# Fitting a helical minibinder to a bacterial chemotaxis protein

The surface this binder covers lies on a bacterial chemotaxis signal transduction protein, where a few strands meet neighbouring loops and mix hydrophobic side chains with polar ones. The binder is a 66-residue miniprotein with three helices.

Target sequence: MTTPENLQSSAAETADGQSSASYGPAGQSADSSLQAMQSRTLTPAEKKRILKERARKLAQRAETQEKEEESLQIIEFMLAHERYGVDVEYVKEVYPLKDLTAIPCTPSFVLGIINVRGQVFSVVDIRDFFDLPKHEITASFRIIIVKNENMEFGILADSVIGEQKIPLNKIQVDMPSLKGIRSHYVKGVTSERLIIMDVEKLLSDESIIVHEEVGSS

Starting binder: MDYLEEEFEKVYKEPDEVKRYRRVMNIARFAAAEAEENGKEDAEEAFEAVIEVLRELQEYLERRNQ

Predicted starting complex, target first:
């Protein structure tokens, strides 16, 4: 067992903050940062190979980052026993269901309004809008406040699961089995039956009245 | 009250359900802004003023439907 004796103490102690004392080209194994600093000892051909290899590794890391950037960050929530997700880019905040006040003369899918630190938001029950089954409201219900540049409103959710990262290649955009008005507002579905909402279509759709006219505060 | 009464009439006269909703929200936001301008420091108290305006709207619409 000669290896342990060669490592006689280097395991724990040399890793300590005794860097000044471990003077010897610390040398036992080539330190990759030291090798980089010692480029002067390399022939021109060796330098060229090292630079090419570093470029290749950087390109691989960039490709990996691009694949990771091809994912969608969502807030996952439950609606009528189904799993839905909305792009977090559109989410202003998740608010508990409290102090909801009914308002007159609005479509049946408008539950009312809430006050969030002085701001008034309407709350939309998309179960009504999509003609989905409705369960009794419980303490687990939440309001997901969504917005874009022109519009903001609350979406009633049966519960909020949390944030998730969904690879774009897992989102099936051709959804022949999803029918009715709901299919217009869905970007796609995953194999795990997570329905990805197209919130921009909701926020921009005049038939839902999620768009405010300019000039009102 | 002239401003609010005019806006209430616009709600009553609006045949499009979605445009009515838009008008109602404008009224609610106007009431919220007025409550803040009138120095209501408590957000809950200011919101009660909004609720009162919406109750007045409901009463107006009920009278107009008779």
């Amino acid at each position: 067992m000669t290896t342990p004796e060669n490592l006689q103490s280097s395991a724990a102690e040399t890793a300590d903050g005794q860097s000044s004392a471990s003077y010897g080209p610390a040398g036992q194994s080539a330190d990759s940062s030291l090798q980089a600093m010692q480029s002067r000892t390399l022939t021109p051909a060796e330098k060229k190979r090292i630079l090419k290899e570093r470029a290749r590794k950087l390109a691989q890391r960039a490709e990996t980052q691009e694949k990771e950037e091809e994912s969608l960050q969502i807030i996952e929530f439950m609606l009528a026993h189904e799993r839905y997700g909305v792009d977090v880019e559109y989410v202003k905040e998740v608010y508990p269901l409290k102090d909801l006040t009914a308002i007159p003369c609005t479509p049946s899918f408008v539950l009312g309004i809430i006050n969030v630190r002085g701001q008034v938001f309407s709350v939309v029950d998309i179960r009504d809008f999509f003609d989905l089954p409705k369960h009794e409201i419980t303490a687990s219900f939440r309001i997901i406040i969504v917005k874009n540049e022109n519009m903001e409103f609350g979406i009633l959710a049966d519960s909020v699961i949390g944030e998730q990262k969904i690879p774009l290649n897992k989102i099936q955009v051709d959804m022949p089995s999803l029918k009715g008005i709901r299919s217009h507002y869905v970007k796609g579905v995953t194999s795990e039956r997570l329905i990805i909402m197209d919130v921009e279509k909701l926020l921009s759709d005049e038939s839902i009245i999620v768009h405010e006219e300019v000039g009102s505060s | 009250m002239d401003y609010l009464e005019e806006e209430f009439e616009k709600v009553y006269k609006e045949p499009d359900e979605v445009k009515r909703y838009r008008r109602v929200m404008n009224i609610a936001r106007f009431a919220a802004a007025e409550a803040e301008e009138n120095g209501k420091e408590d957000a809950e108290e200011a919101f009660e003023a909004v609720i009162e305006v919406l109750r007045e709207l409901q009463e107006y619409l009920e009278r107009r439907n008779q």

Every structure here, and every verdict on whether binding goes up, goes down or holds, comes from computation rather than measurement. Each mutant is made from, and compared with, the best design so far, called the incumbent.

## 1. What do R22N and M25S do in helix 2?

Predicted affinity falls sharply. In the incumbent, R22 rests against target I209 and forms a salt bridge with E213, while M25 meets target I113 and S122. The mutant cannot be placed reliably on the target. Shorter, neutral polar side chains probably give up both charge pairing and hydrophobic contact, though their shares cannot be separated.

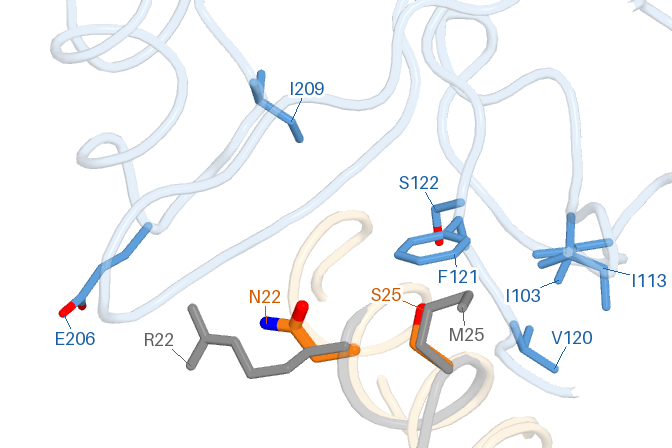
R22N and M25S with target I113, S122 and I209; in the close-ups, old side chains are gray, new ones orange and target residues blue. The close-ups each come from a single predicted structure, whose polar contacts are dashed; the text follows the consensus of the predictions, so the two can differ.

## 2. How does the binder respond to A28G with Q58N?

The pair brings a large fall in predicted affinity, and no dependable complex emerges. Binder A28 only grazes target I113 and V120, and Q58 in helix 3 only grazes P104, so lost contacts explain little. Glycine may destabilize helix 2, but neither change is tested alone.

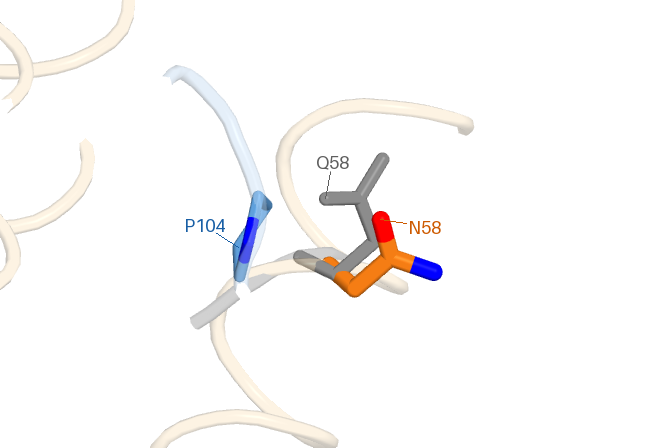
Q58N beside target P104.

## 3. What follows from Y21V in helix 2?

Predicted affinity falls steeply. Binder Y21 lies against target T106, P107, V110, S122 and I209, and hydrogen-bonds to S122. Valine has neither the ring's reach nor its hydroxyl, which likely explains why the mutant finds no convincing binding position.

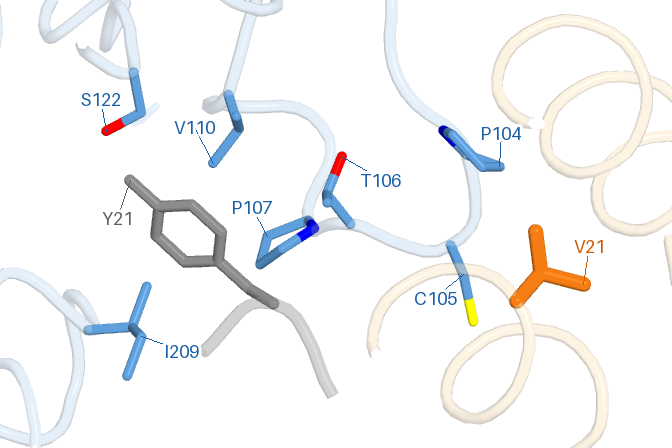
Y21V, overlaid on the earlier pose, with target T106, P107, V110 and S122.

## 4. What does R29Q do further along helix 2?

Predicted affinity holds about level, so the incumbent stays. Binder R29 brushes target V120 and E152, and glutamine keeps just the light touch on V120. Elsewhere, binder R22 gains a salt bridge with target E212. The charge at position 29 seems dispensable in this design.

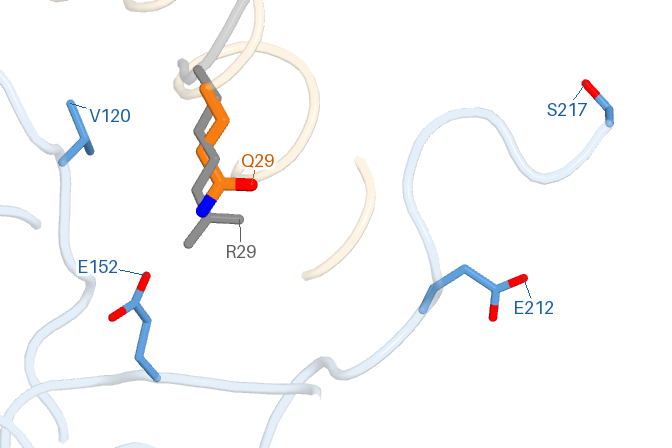
R29Q with target V120, E152 and E212.

## 5. How does E17L fare near the start of helix 2?

With leucine, predicted affinity falls. Binder E17 sits against target P107, and L17 reaches T106 as well. The contacts do not explain the loss, and show that touching more of the target need not help.

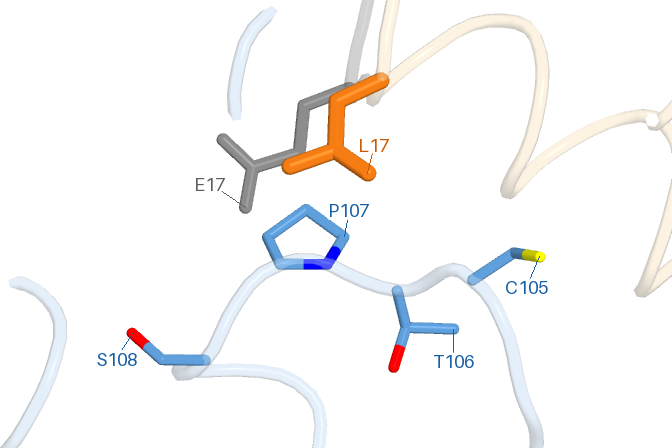
E17L with target T106 and P107.

## 6. What happens with Y21L and F47W together?

Predicted affinity falls a long way, leaving the mutant's placement uncertain. Leucine removes the ring of binder Y21 and its hydrogen bond to target S122. Tryptophan adds bulk in helix 3, where F47 nestles against target I113, I114, N115 and V120. Either could spoil the fit, so F47W cannot be judged alone.

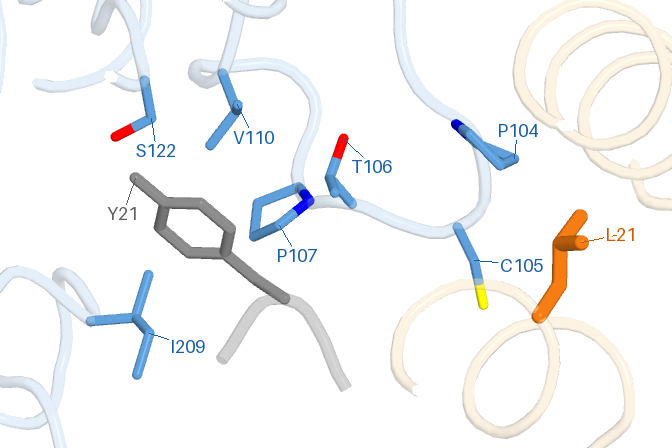
Y21L, overlaid on the earlier pose, with target P107, V110 and S122.

## 7. What is the effect of M25K?

The fall in predicted affinity is large, and no trustworthy pose remains. Lysine is about as long as methionine, but brings a charge to the spot against target I113 and S122. Together with mutant 1, this suggests that binder position 25 needs a nonpolar side chain.

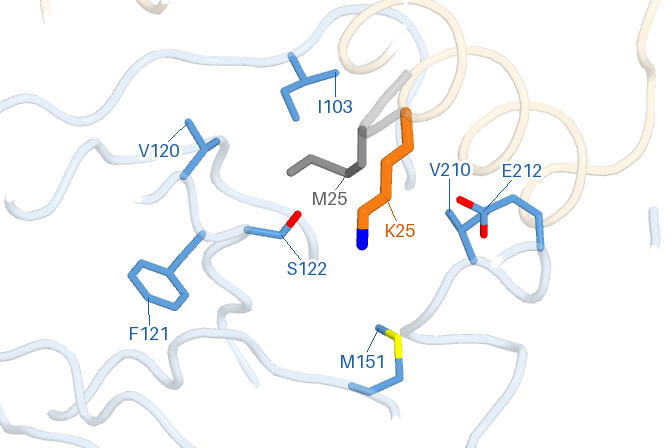
M25K with target I103, V120 and S122.

## 8. Where do V11N and A43G lead?

Predicted affinity falls heavily, with no clear bound arrangement. Binder V11, in helix 1, covers target C105, and A43, in helix 3, makes a backbone hydrogen bond with target N115. Asparagine may suit the nonpolar contact poorly, and glycine may loosen the helix that presents the bond. Either or both could be responsible.

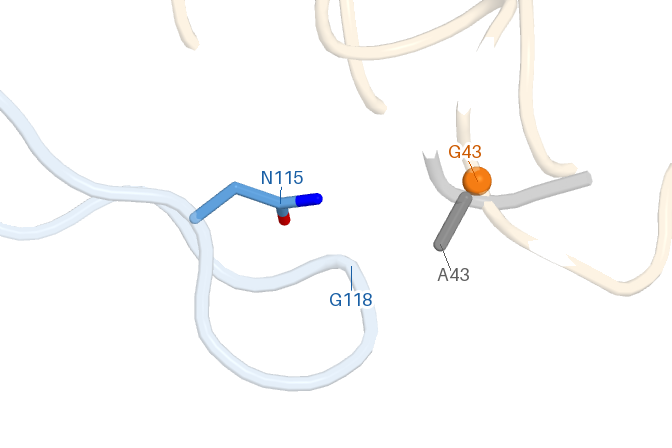
A43G, overlaid on the earlier pose, with target N115 and G118.

## 9. What comes of combining E17F with Y21V?

Here predicted affinity falls far below the incumbent's, and the complex is not modelled with confidence. A ring at binder position 17, previously next to target P107, does not make up for the one removed at 21. Y21V is damaging alone, so little is learned about E17F.

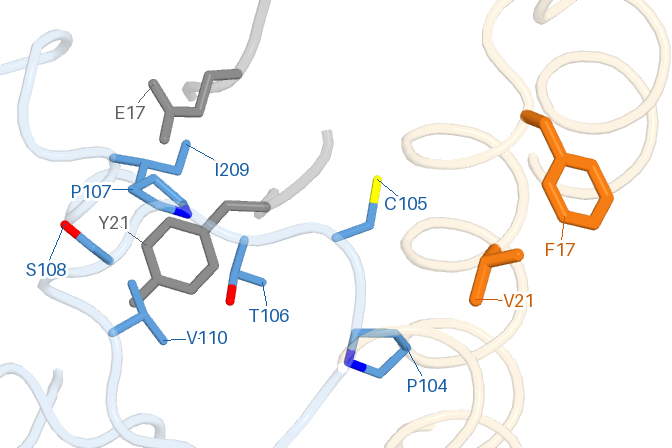
E17F and Y21V, overlaid on the earlier pose, with target T106, P107 and V110.

## 10. What does Y21F do?

Predicted affinity falls, though less than with valine. The binder's ring still meets target T106, P107, V110 and S122, but the hydrogen bond to S122 and the contact with I209 disappear. The likely reading is that the ring seats the binder and the hydroxyl adds to its hold.

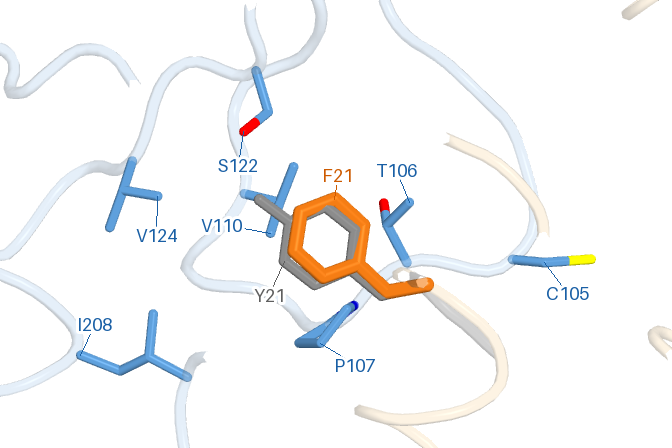
Y21F with target P107, V110 and S122.

## 11. How do Q58Y and L61D play out in helix 3?

Predicted affinity is essentially unchanged, and the pair is not kept. Binder Y58 settles onto target P104, which glutamine only skimmed. D61 gives up leucine's contact with target C105, while binder Y12 picks one up. Gains and losses may cancel, or this end of the helix may matter little.

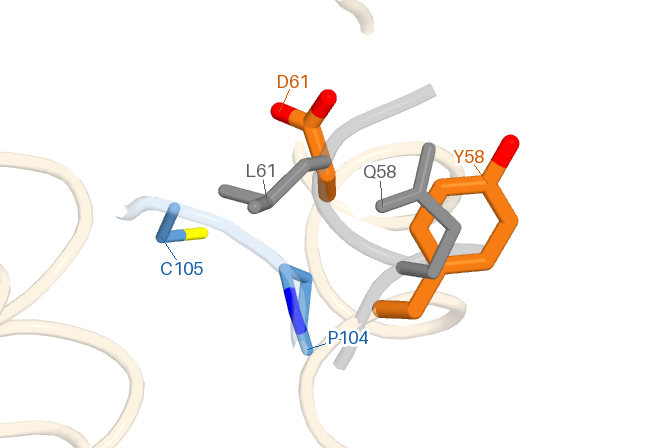
Q58Y and L61D with target P104 and C105.

## 12. What difference does A28S make?

There is little movement in predicted affinity, and alanine stays. Binder S28 still skims target V120 but no longer I113. This marginal position appears to accept a small polar side chain.

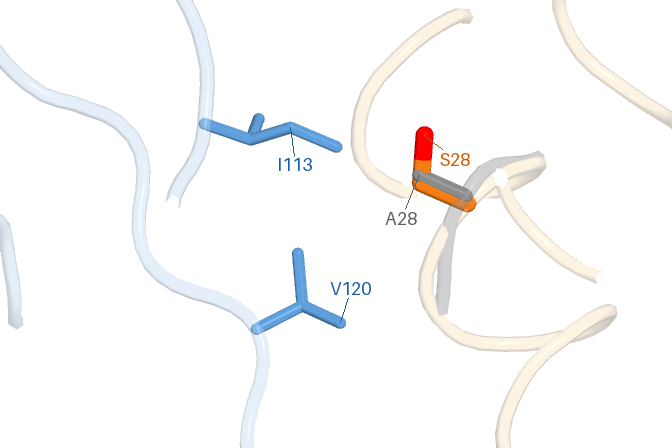
A28S with target I113 and V120.

## 13. What happens with E17K?

Reversing the charge makes predicted affinity fall. Binder K17 only brushes target C105 and P107, whereas glutamate sat firmly against P107. Looser contact may contribute, but leucine also lost ground here, so charge cannot be the whole account.

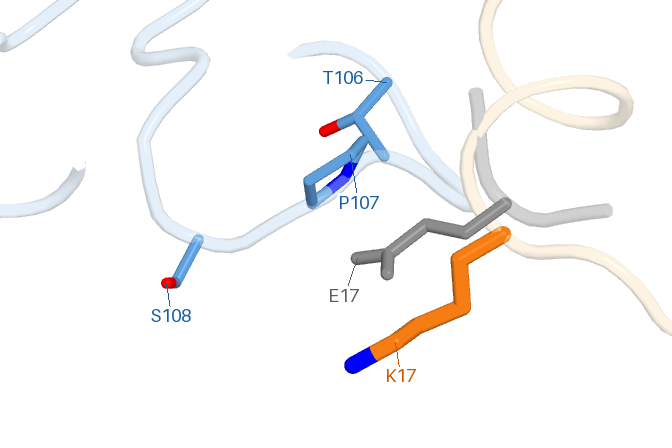
E17K with target T106, P107 and S108.

## 14. What do V18N and N26H do in helix 2?

Predicted affinity stays much the same, as does the incumbent. Binder N18 leans on target S207 just as valine did. N26 had only a faint contact with target E212, and histidine makes no lasting one, so the interface is hardly altered.

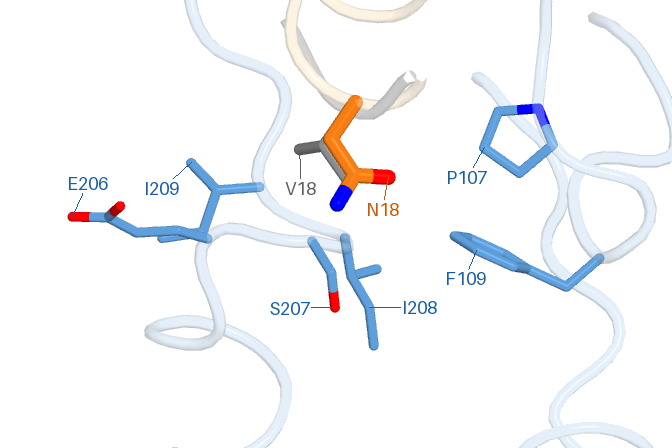
V18N with target P107, F109 and S207.

## 15. What results from E17I with N26Y?

Predicted affinity rises, and this mutant becomes the incumbent. Binder I17 extends the contact from target P107 to C105 and T106, while Y26 makes no persistent contact. Binder R29 gains a hydrogen bond to the backbone of target V120, and L61 leaves C105.

Isoleucine's branched shape may suit this loop better than leucine's, since E17L was a loss. Yet N26Y could act indirectly, so the credit belongs to the pair.

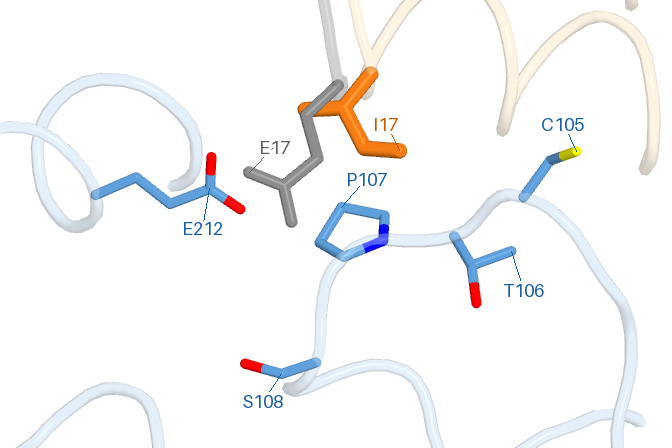
E17I with target C105, T106 and P107.

## 16. How do V18H and A32M affect the incumbent?

Together they make predicted affinity rise, and both are carried forward. In the incumbent, V18 only grazes target P107, and A32 only grazes G118 and V120. Now H18 rests on P107 and F109, and M32 lies across G118 and V120. Binder I51 and L61 regain target T101 and C105 respectively, while A43 loses contact with target R117.

Rings pair well with proline and phenylalanine, and methionine adapts to nonpolar surfaces. Both changes plausibly fill gaps, though neither is isolated.

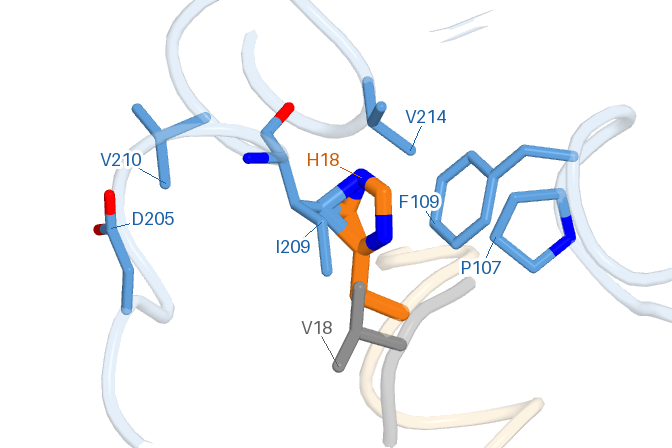
V18H with target P107 and F109.

## 17. What does E36L do late in helix 2?

A rise in predicted affinity makes this mutant the incumbent. Both side chains merely skim target G118, so the contacts do not account for the gain. Removing a charge or steadying the helix are possible explanations.

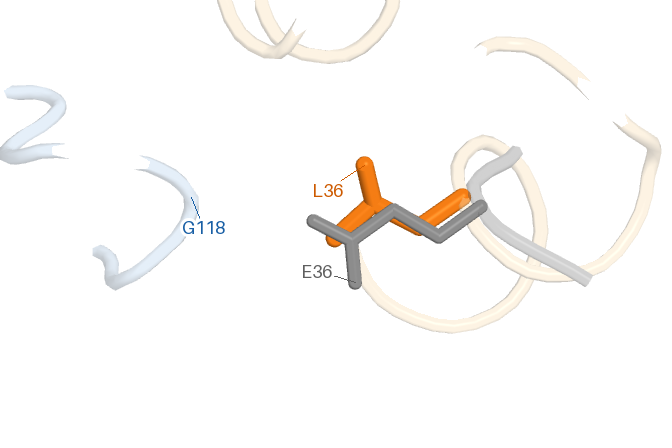
E36L beside target G118.

## 18. What follows from I17R with R20Y?

Predicted affinity falls sharply, and the incumbent stands. Binder R17 trades isoleucine's contacts along target C105, T106 and P107 for a salt bridge with E213. Y20 keeps arginine's contact with C105 and adds a hydrogen bond to its backbone. In helix 3, binder L54 and Q58 gain contact with target I103 and P104.

However, binder V11 leaves C105 and Y21 leaves T106. The new interactions apparently cannot repay the weaker grip on this loop, though the blame cannot be divided between the changes.

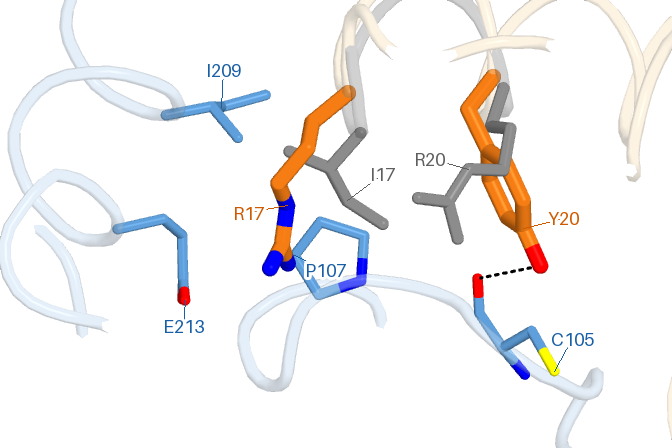
I17R and R20Y, with the old binder overlaid on the new pose, beside target C105, P107 and E213.

## The overall best design

Mutant 17 is the best design, carrying E17I, V18H, N26Y, A32M and E36L. Its predicted affinity is far above that of the starting binder, and its interface is modelled with confidence.

Final binder: MDYLEEEFEKVYKEPDIHKRYRRVMYIARFAMAEALENGKEDAEEAFEAVIEVLRELQEYLERRNQ

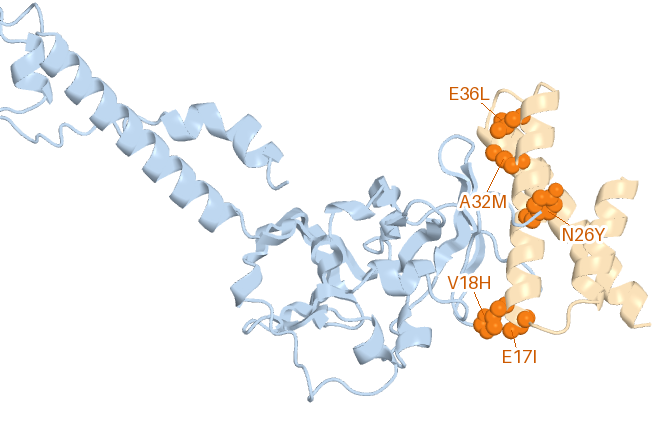
The whole final complex, with the target pale blue, the binder pale orange and side chains that differ from the start as orange spheres.

## What this target wants from a binder

The predictions favor a core built on helix 2. Binder position 21 does best as tyrosine, with its ring against target T106, P107 and V110 and a hydrogen bond to S122. Position 25 favors methionine, nonpolar against target I113 and S122. Binder F47 on the strand around target I114, A43 at N115 and V11 at C105 also carry the modelled interface, although none is changed alone.

Around that core, the favored design places isoleucine at 17 along the target's C105–P107 loop, histidine at 18 against P107 and F109, and methionine at 32 over G118 and V120. Each arrived as part of a pair. Binder R22 supplies a salt bridge, finally with target E206, while Y26 and L36 are retained without a clear contact to explain them.

The predictions argue against losing the ring or hydroxyl at 21, putting lysine at 25, and using leucine or lysine at 17. With less certainty, since the evidence comes from paired changes, they also disfavor glycine at 28 or 43 and trading nonpolar cover of the target's C105–P107 loop for a salt bridge.